# Reading a nanobody interface on an HPF/RaiA family protein

The surface covered by this nanobody consisted mostly of β-strands, with adjoining loops and part of a helix, and mixed hydrophobic side chains with charged ones. It belonged to the target, an HPF/RaiA family ribosome-associated protein from Cytophagales. All structures and outcomes here were computed, and none was measured in an assay.

Target sequence: MKKIEQFQNIKLDIQAENFDPENYILSRVRHELKKLMRLYGNIVGADVYLQQEGIVGQEHKMARIRVGVPGRDLIAEAISSNWLEAISEVGAKLRNQIQNR

Starting nanobody sequence: DVQLVESGGGLVQAGGSLRLSCAASGFTISTDVMYWGRQAPGKGREWVSGITGDDGDTAYASSVKGRFTISRDNAKNTLYLQMNNLKPEDTALYYCARSEDIGFRPGKIYWGQGTQVTVSS

Modelled complex:
């Protein structure tokens, strides 16, 4: 699945390898980006990469997000057995990177 | 050119320990997401553990958390899985895998041949 959308005045590009993410996954991605955008007003876009493989209920879930900011992109990734955990951890890592600019 | 070669499997009694190794060549493991997976007889492939390329964060399947530890030695380009308190249900072919990094985008997943772990009761 590949989806490009305008989300709160930024370009959001979501790619998922070999599956179509359910809406709760996409909603968590948007939620984490919204939290980041409240902390830092100069975000110009985001690329989101989702990967999973394995048997149902025992897949790895990997999320990787690149956020465009002036100067350099911010990049984080996380792995979990659970999408919400993986996406929340990426969000936390990105917020930490913003605070340490 | 990319190779992943697992070793360290064997027969062990329940409660025992093994350390698996995955020697990598053709790429540098320190920058890629790496995984351990396993396949028990008659079952599909399941994820066991992973380590991120960005900061080396680790993650585990619930069935192995607290018993297994993933690590890597960047100088030896080798991934490890320390398995403690082994149980008969841990019996499987264990393999390592690499998620290729193509300009930050995750690419193809490369799999090793696997090493057999057999846990007797």
């Amino acid at each position: 699945m590949k989806k490009i959308e305008q989300f709160q005045n930024i370009k959001l590009d979501i790619q998922a390898e070999n599956f179509d993410p359910e809406n709760y996954i996409l909603s968590r991605v948007r939620h984490e980006l919204k939290k980041l955008m409240r902390l830092y007003g100069n975000i110009v876009g985001a690329d989101v990469y989702l990967q999973q493989e394995g048997i149902v209920g025992q897949e790895h879930k990997m999320a990787r997000i690149r956020v465009g900011v002036p100067g350099r992109d911010l990049i984080a990734e996380a792995i979990s057995s659970n999408w919400l955990e993986a996406i929340s951890e990426v969000g936390a890592k990105l917020r930490n990177q913003i605070q340490n600019r | 050119d990319v190779q992943l070669v697992e070793s360290g499997g064997g027969l062990v009694q329940a409660g025992g320990s093994l350390r698996l190794s995955c020697a990598a060549s053709g790429f540098t493991i320190s920058t890629d997401v790496m995984y351990w997976g396993r396949q028990a007889p008659g079952k599909g492939r399941e994820w066991v553990s992973g380590i991120t390329g960005d900061d080396g964060d680790t993650a585990y399947a619930s069935s192995v958390k607290g018993r297994f530890t993933i690590s890597r030695d960047n100088a030896k380009n080798t991934l490890y899985l320390q398995m403690n308190n082994l149980k008969p249900e841990d019996t499987a072919l264990y393999y390592c895998a690499r998620s290729e990094d193509i300009g930050f985008r995750p690419g193809k997943i490369y799999w090793g041949q696997g090493t057999q772990v057999t846990v007797s009761s």

Numbering is sequential along each chain and follows no antibody scheme. Each candidate carried edits to the binder and was compared with the working design, the best sequence up to that point.

## 1. Pro106→Asn and Gly107→Tyr

In the binder's CDR3, Pro106 rested on the target's Tyr49 and Met62, while Gly107 grazed its Gln51. The model predicted greatly impaired binding for Pro106→Asn with Gly107→Tyr. No reliable pose emerged. Lost hydrophobic contact or crowding could have been responsible, but the edits were not separated.

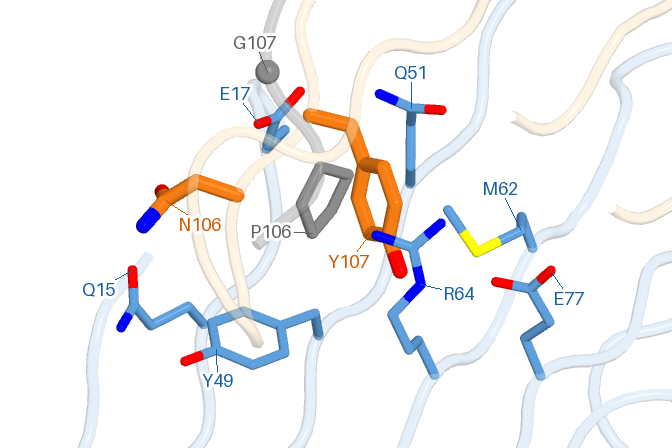
Pro106→Asn and Gly107→Tyr laid onto the earlier pose, with old side chains gray, new ones orange and target residues, including Tyr49, Gln51 and Met62, blue. These views use one predicted model apiece and draw its polar contacts as dashes; a bond that most other predictions lack is treated as absent in the text.

## 2. Asp101→Glu and Pro106→Trp

Asp101 lightly touched the target's Arg64, and Pro106 lay against its Tyr49 and Met62. Together, Asp101→Glu and Pro106→Trp worsened predicted binding sharply. The binder could not be placed with confidence. Tryptophan's bulk was a plausible cause, although the glutamate could not be excluded.

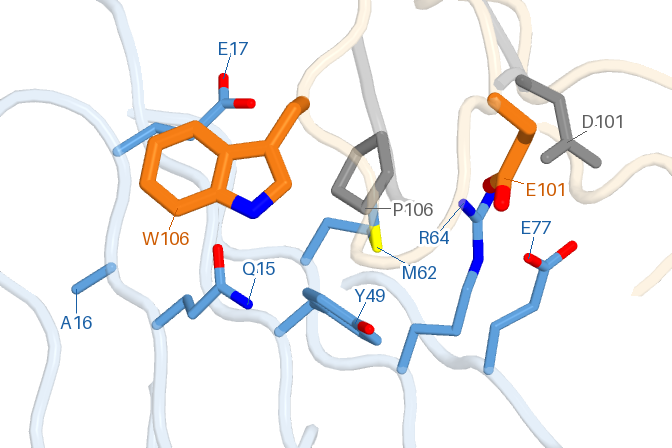
Asp101→Glu and Pro106→Trp on the earlier pose, near target Tyr49, Met62 and Arg64.

## 3. Ile51→Trp

Ile51 in CDR2 made only marginal contact with the target's Ile79. Following Ile51→Trp, the complex was predicted to be far less stable. Its geometry was uncertain, and so slight a contact did not explain the loss. The large ring may have disturbed the nanobody's own packing.

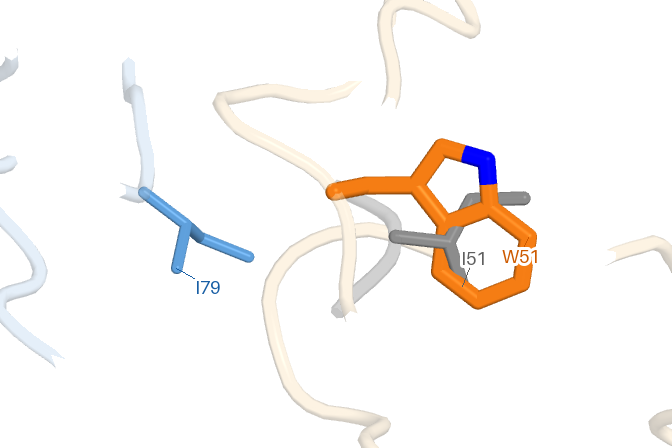
Ile51→Trp on the earlier pose, beside target Ile79.

## 4. Gly50→Leu

Gly50, also in CDR2, just brushed the target's Ile79. The expected effect of Gly50→Leu on affinity was strongly detrimental. No dependable pose was found. Leucine suits isoleucine chemically, so a lack of room seemed the likelier problem.

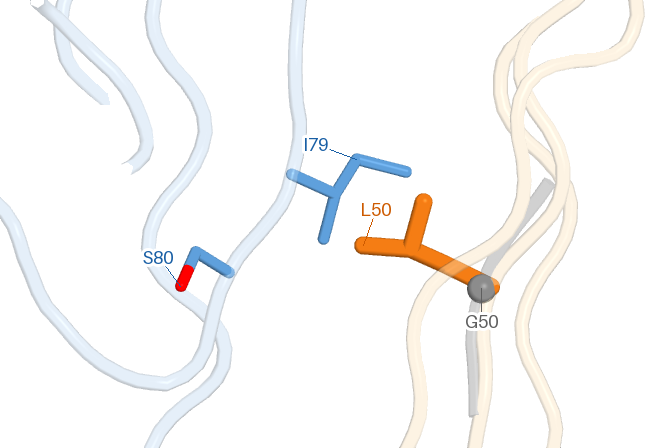
Gly50→Leu on the earlier pose, with target Ile79 and Ser80.

## 5. Tyr35→Arg

Tyr35 in CDR1 hydrogen-bonded to the target's His60 and pressed against both His60 and Ile79. Against the working design, Tyr35→Arg was predicted to bind far more weakly. The new contacts were unresolved. Arginine can donate hydrogen bonds, but probably replaced the aromatic packing poorly.

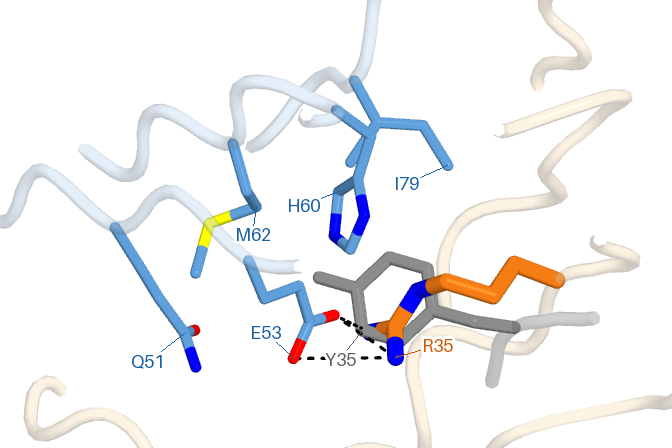
Tyr35→Arg with target His60, Met62 and Ile79.

## 6. Tyr35→Lys

Tyr35→Lys replaced the same ring, which bridged the target's His60 and Ile79, with a flexible chain ending in an amine. The computed verdict was heavily detrimental. Again there was no trustworthy pose, consistent with a site that favored a neutral ring over a charge.

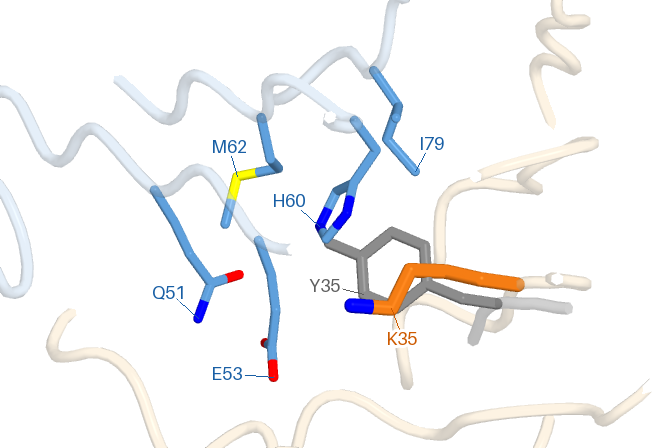
Tyr35→Lys with target His60, Met62 and Ile79.

## 7. Gly50→Lys

Gly50→Lys put a long, charged side chain where glycine had skimmed the target's Ile79. Model output indicated severely impaired binding. The binder's placement was uncertain. Since leucine had fared similarly, size appeared to matter more than polarity.

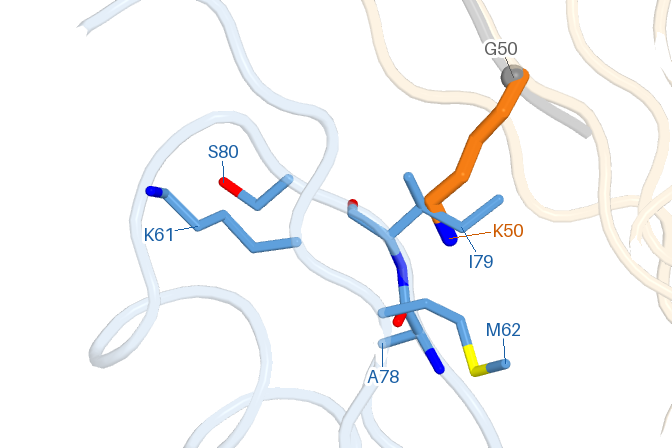
Gly50→Lys on the earlier pose, near target Met62, Ile79 and Ser80.

## 8. Arg105→Lys

Arg105 in CDR3 leaned on the target's Tyr49. Arg105→Lys tended to leave predicted binding alone and was not carried forward. Lysine still lay against that ring, suggesting that either side chain's aliphatic stem sufficed. Elsewhere, binder Gly103 gained a backbone hydrogen bond to target Arg64, while binder Arg45 lost its salt bridge to target Glu53 and binder Ile109 left target Gln51.

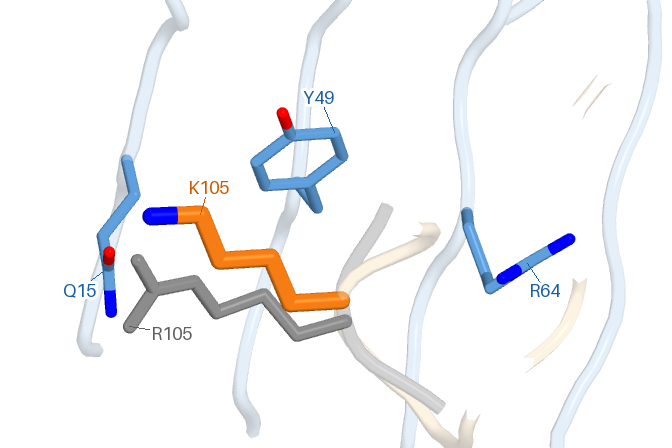
Arg105→Lys with target Gln15, Tyr49 and Arg64.

## 9. Asp55→Trp and Ala59→Pro

In CDR2, Asp55 formed a salt bridge with the target's Lys93, and Ala59 sat against its Ile79. Following Asp55→Trp and Ala59→Pro, the modelled complex was much less stable. It had no convincing pose. Removing the charge pair, constraining the backbone or both could have done the damage.

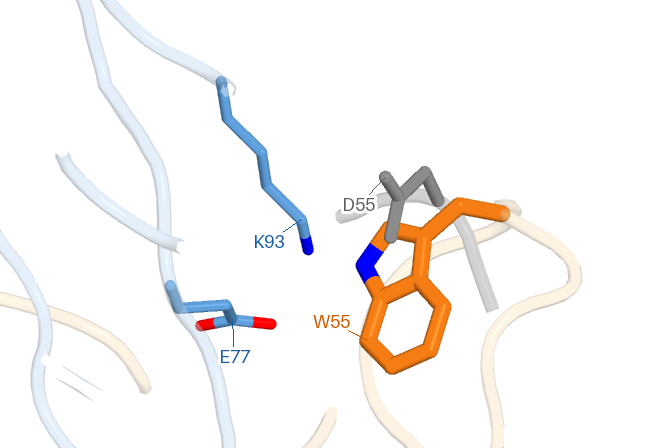
Asp55→Trp on the earlier pose, with target Glu77 and Lys93.

## 10. Ile109→Val

Ile109 in CDR3 contacted the target's Gln51 and Glu53. Essentially no effect on affinity was expected from Ile109→Val, and isoleucine stayed. The shorter valine reached only Glu53, while binder Pro106 took up contact with Gln51, perhaps compensating. Salt bridges from binder Arg45 to target Glu53 and binder Asp54 to target Lys93 disappeared without evident cost.

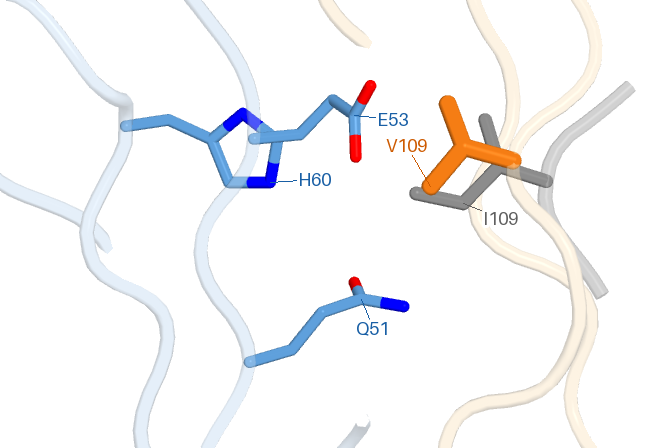
Ile109→Val with target Gln51, Glu53 and His60.

## 11. Tyr35→Asp and Asp101→Glu

Tyr35 engaged the target's His60 and Ile79, whereas Asp101 scarcely reached its Arg64. Compared with the working design, Tyr35→Asp with Asp101→Glu gave far weaker predicted binding. No contacts could be assigned reliably. The earlier Tyr35 candidates made loss of the ring a reasonable suspect, though neither edit was isolated.

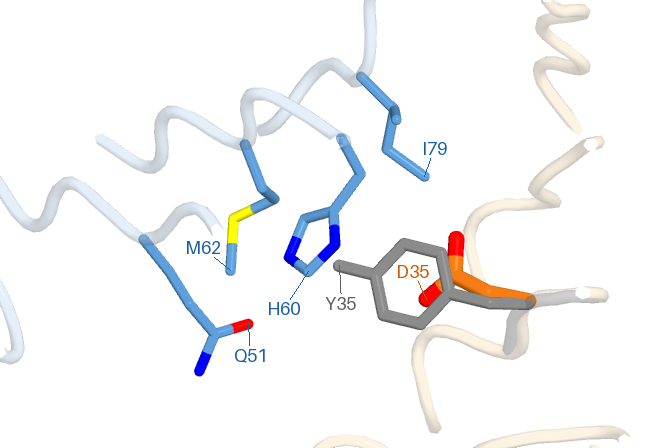
Tyr35→Asp on the earlier pose, near target His60 and Ile79.

## 12. Asp54→Leu

Asp54 in CDR2 formed a salt bridge with the target's Lys93. It also touched and hydrogen-bonded to the target's Glu77, bringing their negative charges close together. The computed verdict on Asp54→Leu was strongly beneficial, and this candidate became the working design.

Leucine spread across the target's Ile75, Ala76 and Glu77 and kept the backbone hydrogen bond to Glu77. Relief of repulsion and broader nonpolar contact probably outweighed the lost salt bridge, as well as the contacts that binder Arg45 and Trp111 lost with target Glu53.

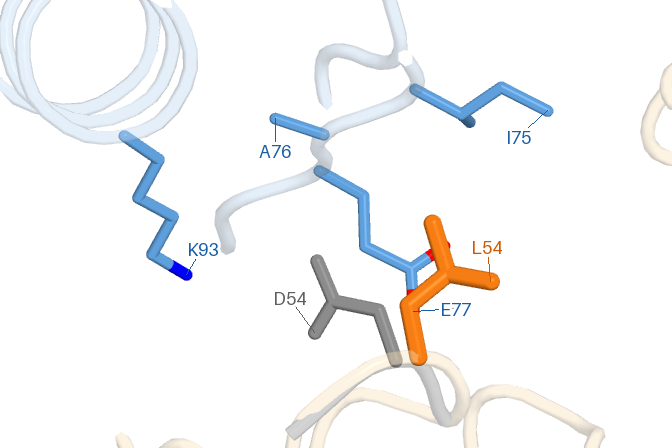
Asp54→Leu with target Ile75, Ala76, Glu77 and Lys93.

## 13. Gly53→Pro

Gly53 hydrogen-bonded through its backbone to the target's Glu77. For Gly53→Pro, the model predicted greatly impaired binding. No secure pose remained. Proline lacks an amide hydrogen and restricts backbone angles, so it may have both broken the bond and distorted CDR2.

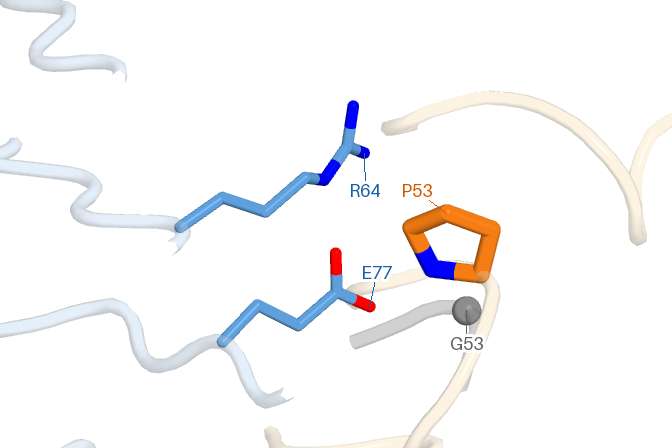
Gly53→Pro with target Arg64 and Glu77.

## 14. Leu54→Pro and Arg105→Leu

Leu54 covered the target's Ile75 to Glu77, with a backbone hydrogen bond to the latter. Arg105 rested on target Tyr49 and, in this working design, hydrogen-bonded to target Gln15. Leu54→Pro with Arg105→Leu worsened predicted binding drastically. The pose was unreliable. Proline could again have removed a backbone donor, but the second edit's share was unknown.

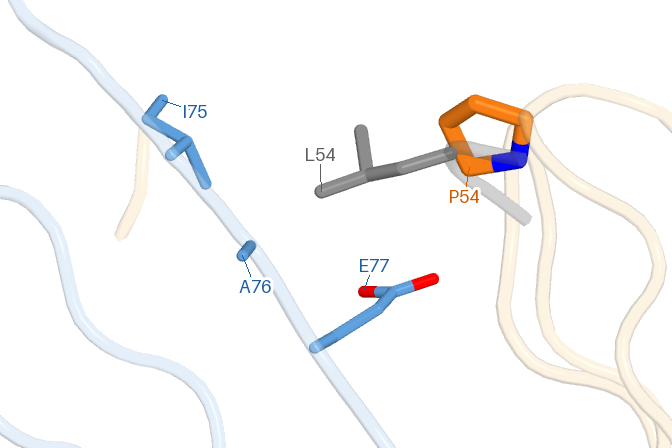
Leu54→Pro with target Ile75, Ala76 and Glu77.

## 15. Pro106→Val

Pro106 sat on the target's Tyr49 and Met62. Following Pro106→Val, the complex was predicted to be about equally stable, so proline was retained. Valine preserved both contacts and reached target Gln51, to which binder Tyr35 gained a hydrogen bond. A compact nonpolar side chain apparently served here without proline's ring.

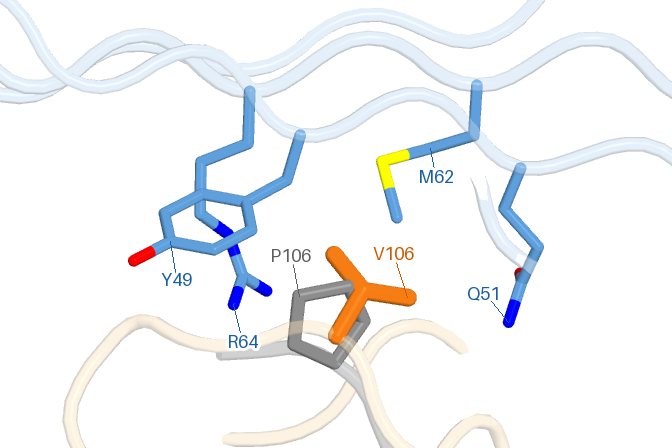
Pro106→Val with target Tyr49, Gln51 and Met62.

## 16. Asp101→Lys and Phe104→Asp

In the working design, Asp101 formed a salt bridge with the target's Arg64. Phe104 lay across target Tyr49, Arg64, Ile65, Arg66 and Ile75, with a backbone hydrogen bond to Arg64. The expected effect of Asp101→Lys with Phe104→Asp on affinity was beneficial, and both edits were carried forward.

Asp104 made a salt bridge with target Arg66 while keeping the backbone bond and the contacts with Tyr49 and Ile75. Lys101 lay against target Arg64, and binder Asp57 added contact with target Lys93. An acid plausibly suited this arginine-rich patch, but the gain could be credited only to the pair.

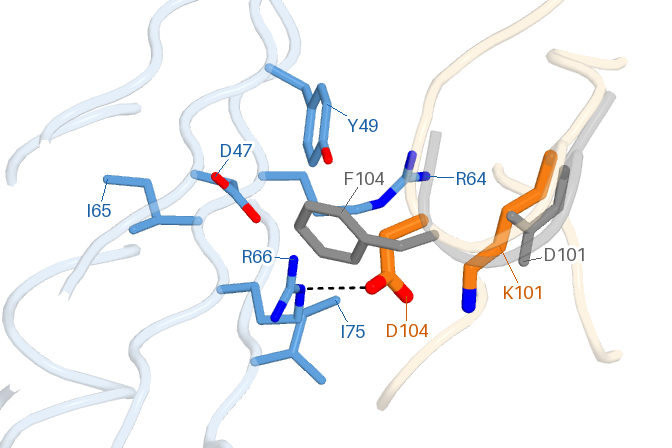
Asp101→Lys and Phe104→Asp with target Tyr49, Arg64, Arg66 and Ile75.

## 17. Arg105→Tyr

Arg105 still rested on the target's Tyr49. Against the working design, Arg105→Tyr was roughly equivalent in predicted binding and was not kept. Tyrosine touched target Gln15 and Tyr49 and hydrogen-bonded to target Glu17. The added contacts brought no clear gain, perhaps because they merely replaced interactions with water.

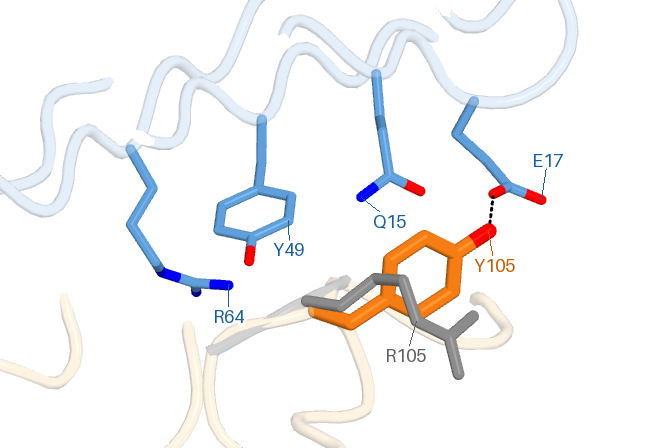
Arg105→Tyr with target Gln15, Glu17 and Tyr49.

## 18. Gly50→Asn

Gly50→Asn added a modest polar side chain where glycine had hardly met the target's Ile79. The computed verdict was severely detrimental. Asparagine did contact Ile79, but the binder's framework lost ground: Trp47 gave up its backbone hydrogen bond to target Gln58 and its contact with target Ser81, and binder Glu46 left Gln58. The side chain seemingly wedged the surfaces apart, which would also fit the leucine and lysine results.

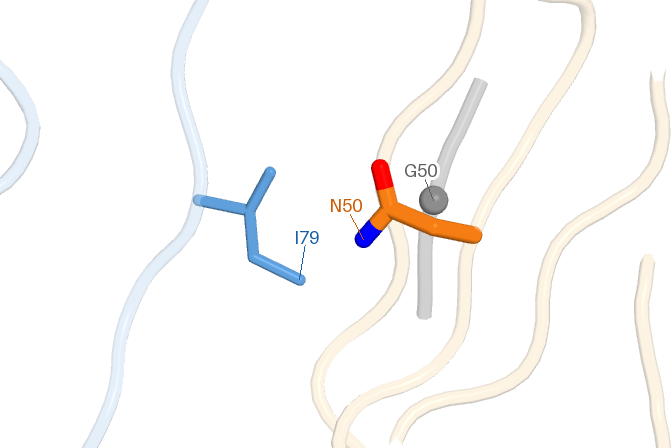
Gly50→Asn beside target Ile79.

## 19. Asp57→Thr

Asp57 in CDR2 lay against the target's Lys93 and formed a salt bridge with it, but was also close to the target's negative Glu89. Model output for Asp57→Thr indicated improved binding, and the edit joined the working design. Threonine hydrogen-bonded to Lys93, probably preserving a useful polar contact while removing the repulsion.

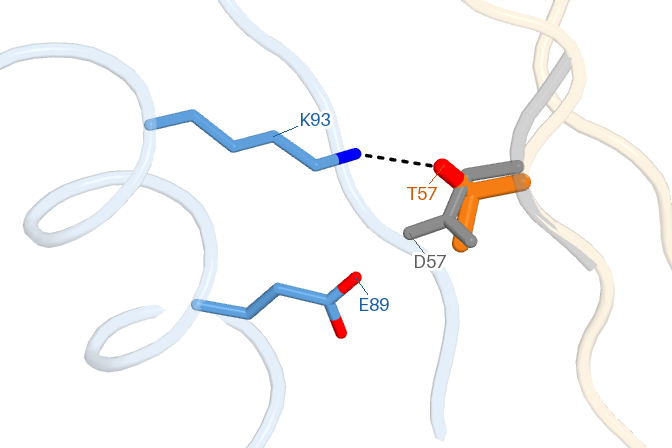
Asp57→Thr with target Glu89 and Lys93.

## What the target wants from a binder

Candidate 19 ranked highest, with predicted binding far better than the start. It combined Asp54→Leu, Asp57→Thr, Asp101→Lys and Phe104→Asp, and its interface was modelled with confidence.

Final sequence: DVQLVESGGGLVQAGGSLRLSCAASGFTISTDVMYWGRQAPGKGREWVSGITGLDGTTAYASSVKGRFTISRDNAKNTLYLQMNNLKPEDTALYYCARSEKIGDRPGKIYWGQGTQVTVSS

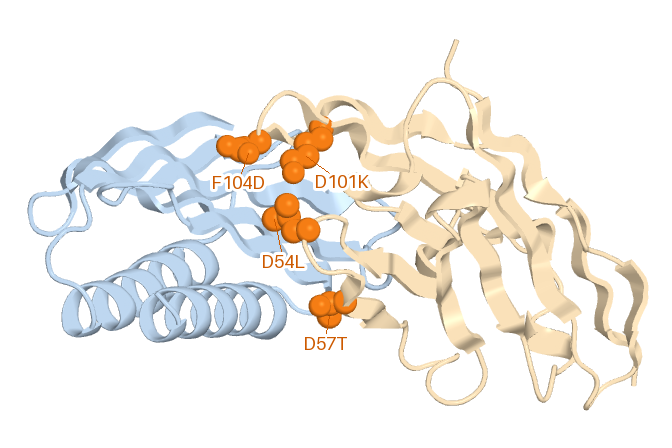
The whole final complex, with the target pale blue, the binder pale orange and side chains that differ from the start as orange spheres.

Around the target's His60 and Ile79, the predictions favored tyrosine at binder position 35 and glycine at 50. Binder Val33, Trp47, Thr52 and Ala59 completed this patch, though none was edited alone. Along the target's Ile75 to Glu77, they favored binder Gly53 and a hydrophobic residue at 54, both with backbones free to hydrogen-bond. Facing target Lys93, the best design kept Asp55 and used a neutral polar residue at 57.

In CDR3, the predictions favored Lys101 and Asp104 together against the target's Arg64 and Arg66. Binder position 106 accepted proline or valine, 109 accepted isoleucine or valine, and 105 accepted arginine, lysine or tyrosine against target Tyr49.

The predictions argued against added bulk at binder positions 50 and 51, charge at 35, and proline at 53 and possibly 54. They also disfavored acids close to the target's Glu77 or Glu89, even when those acids formed salt bridges with its Lys93.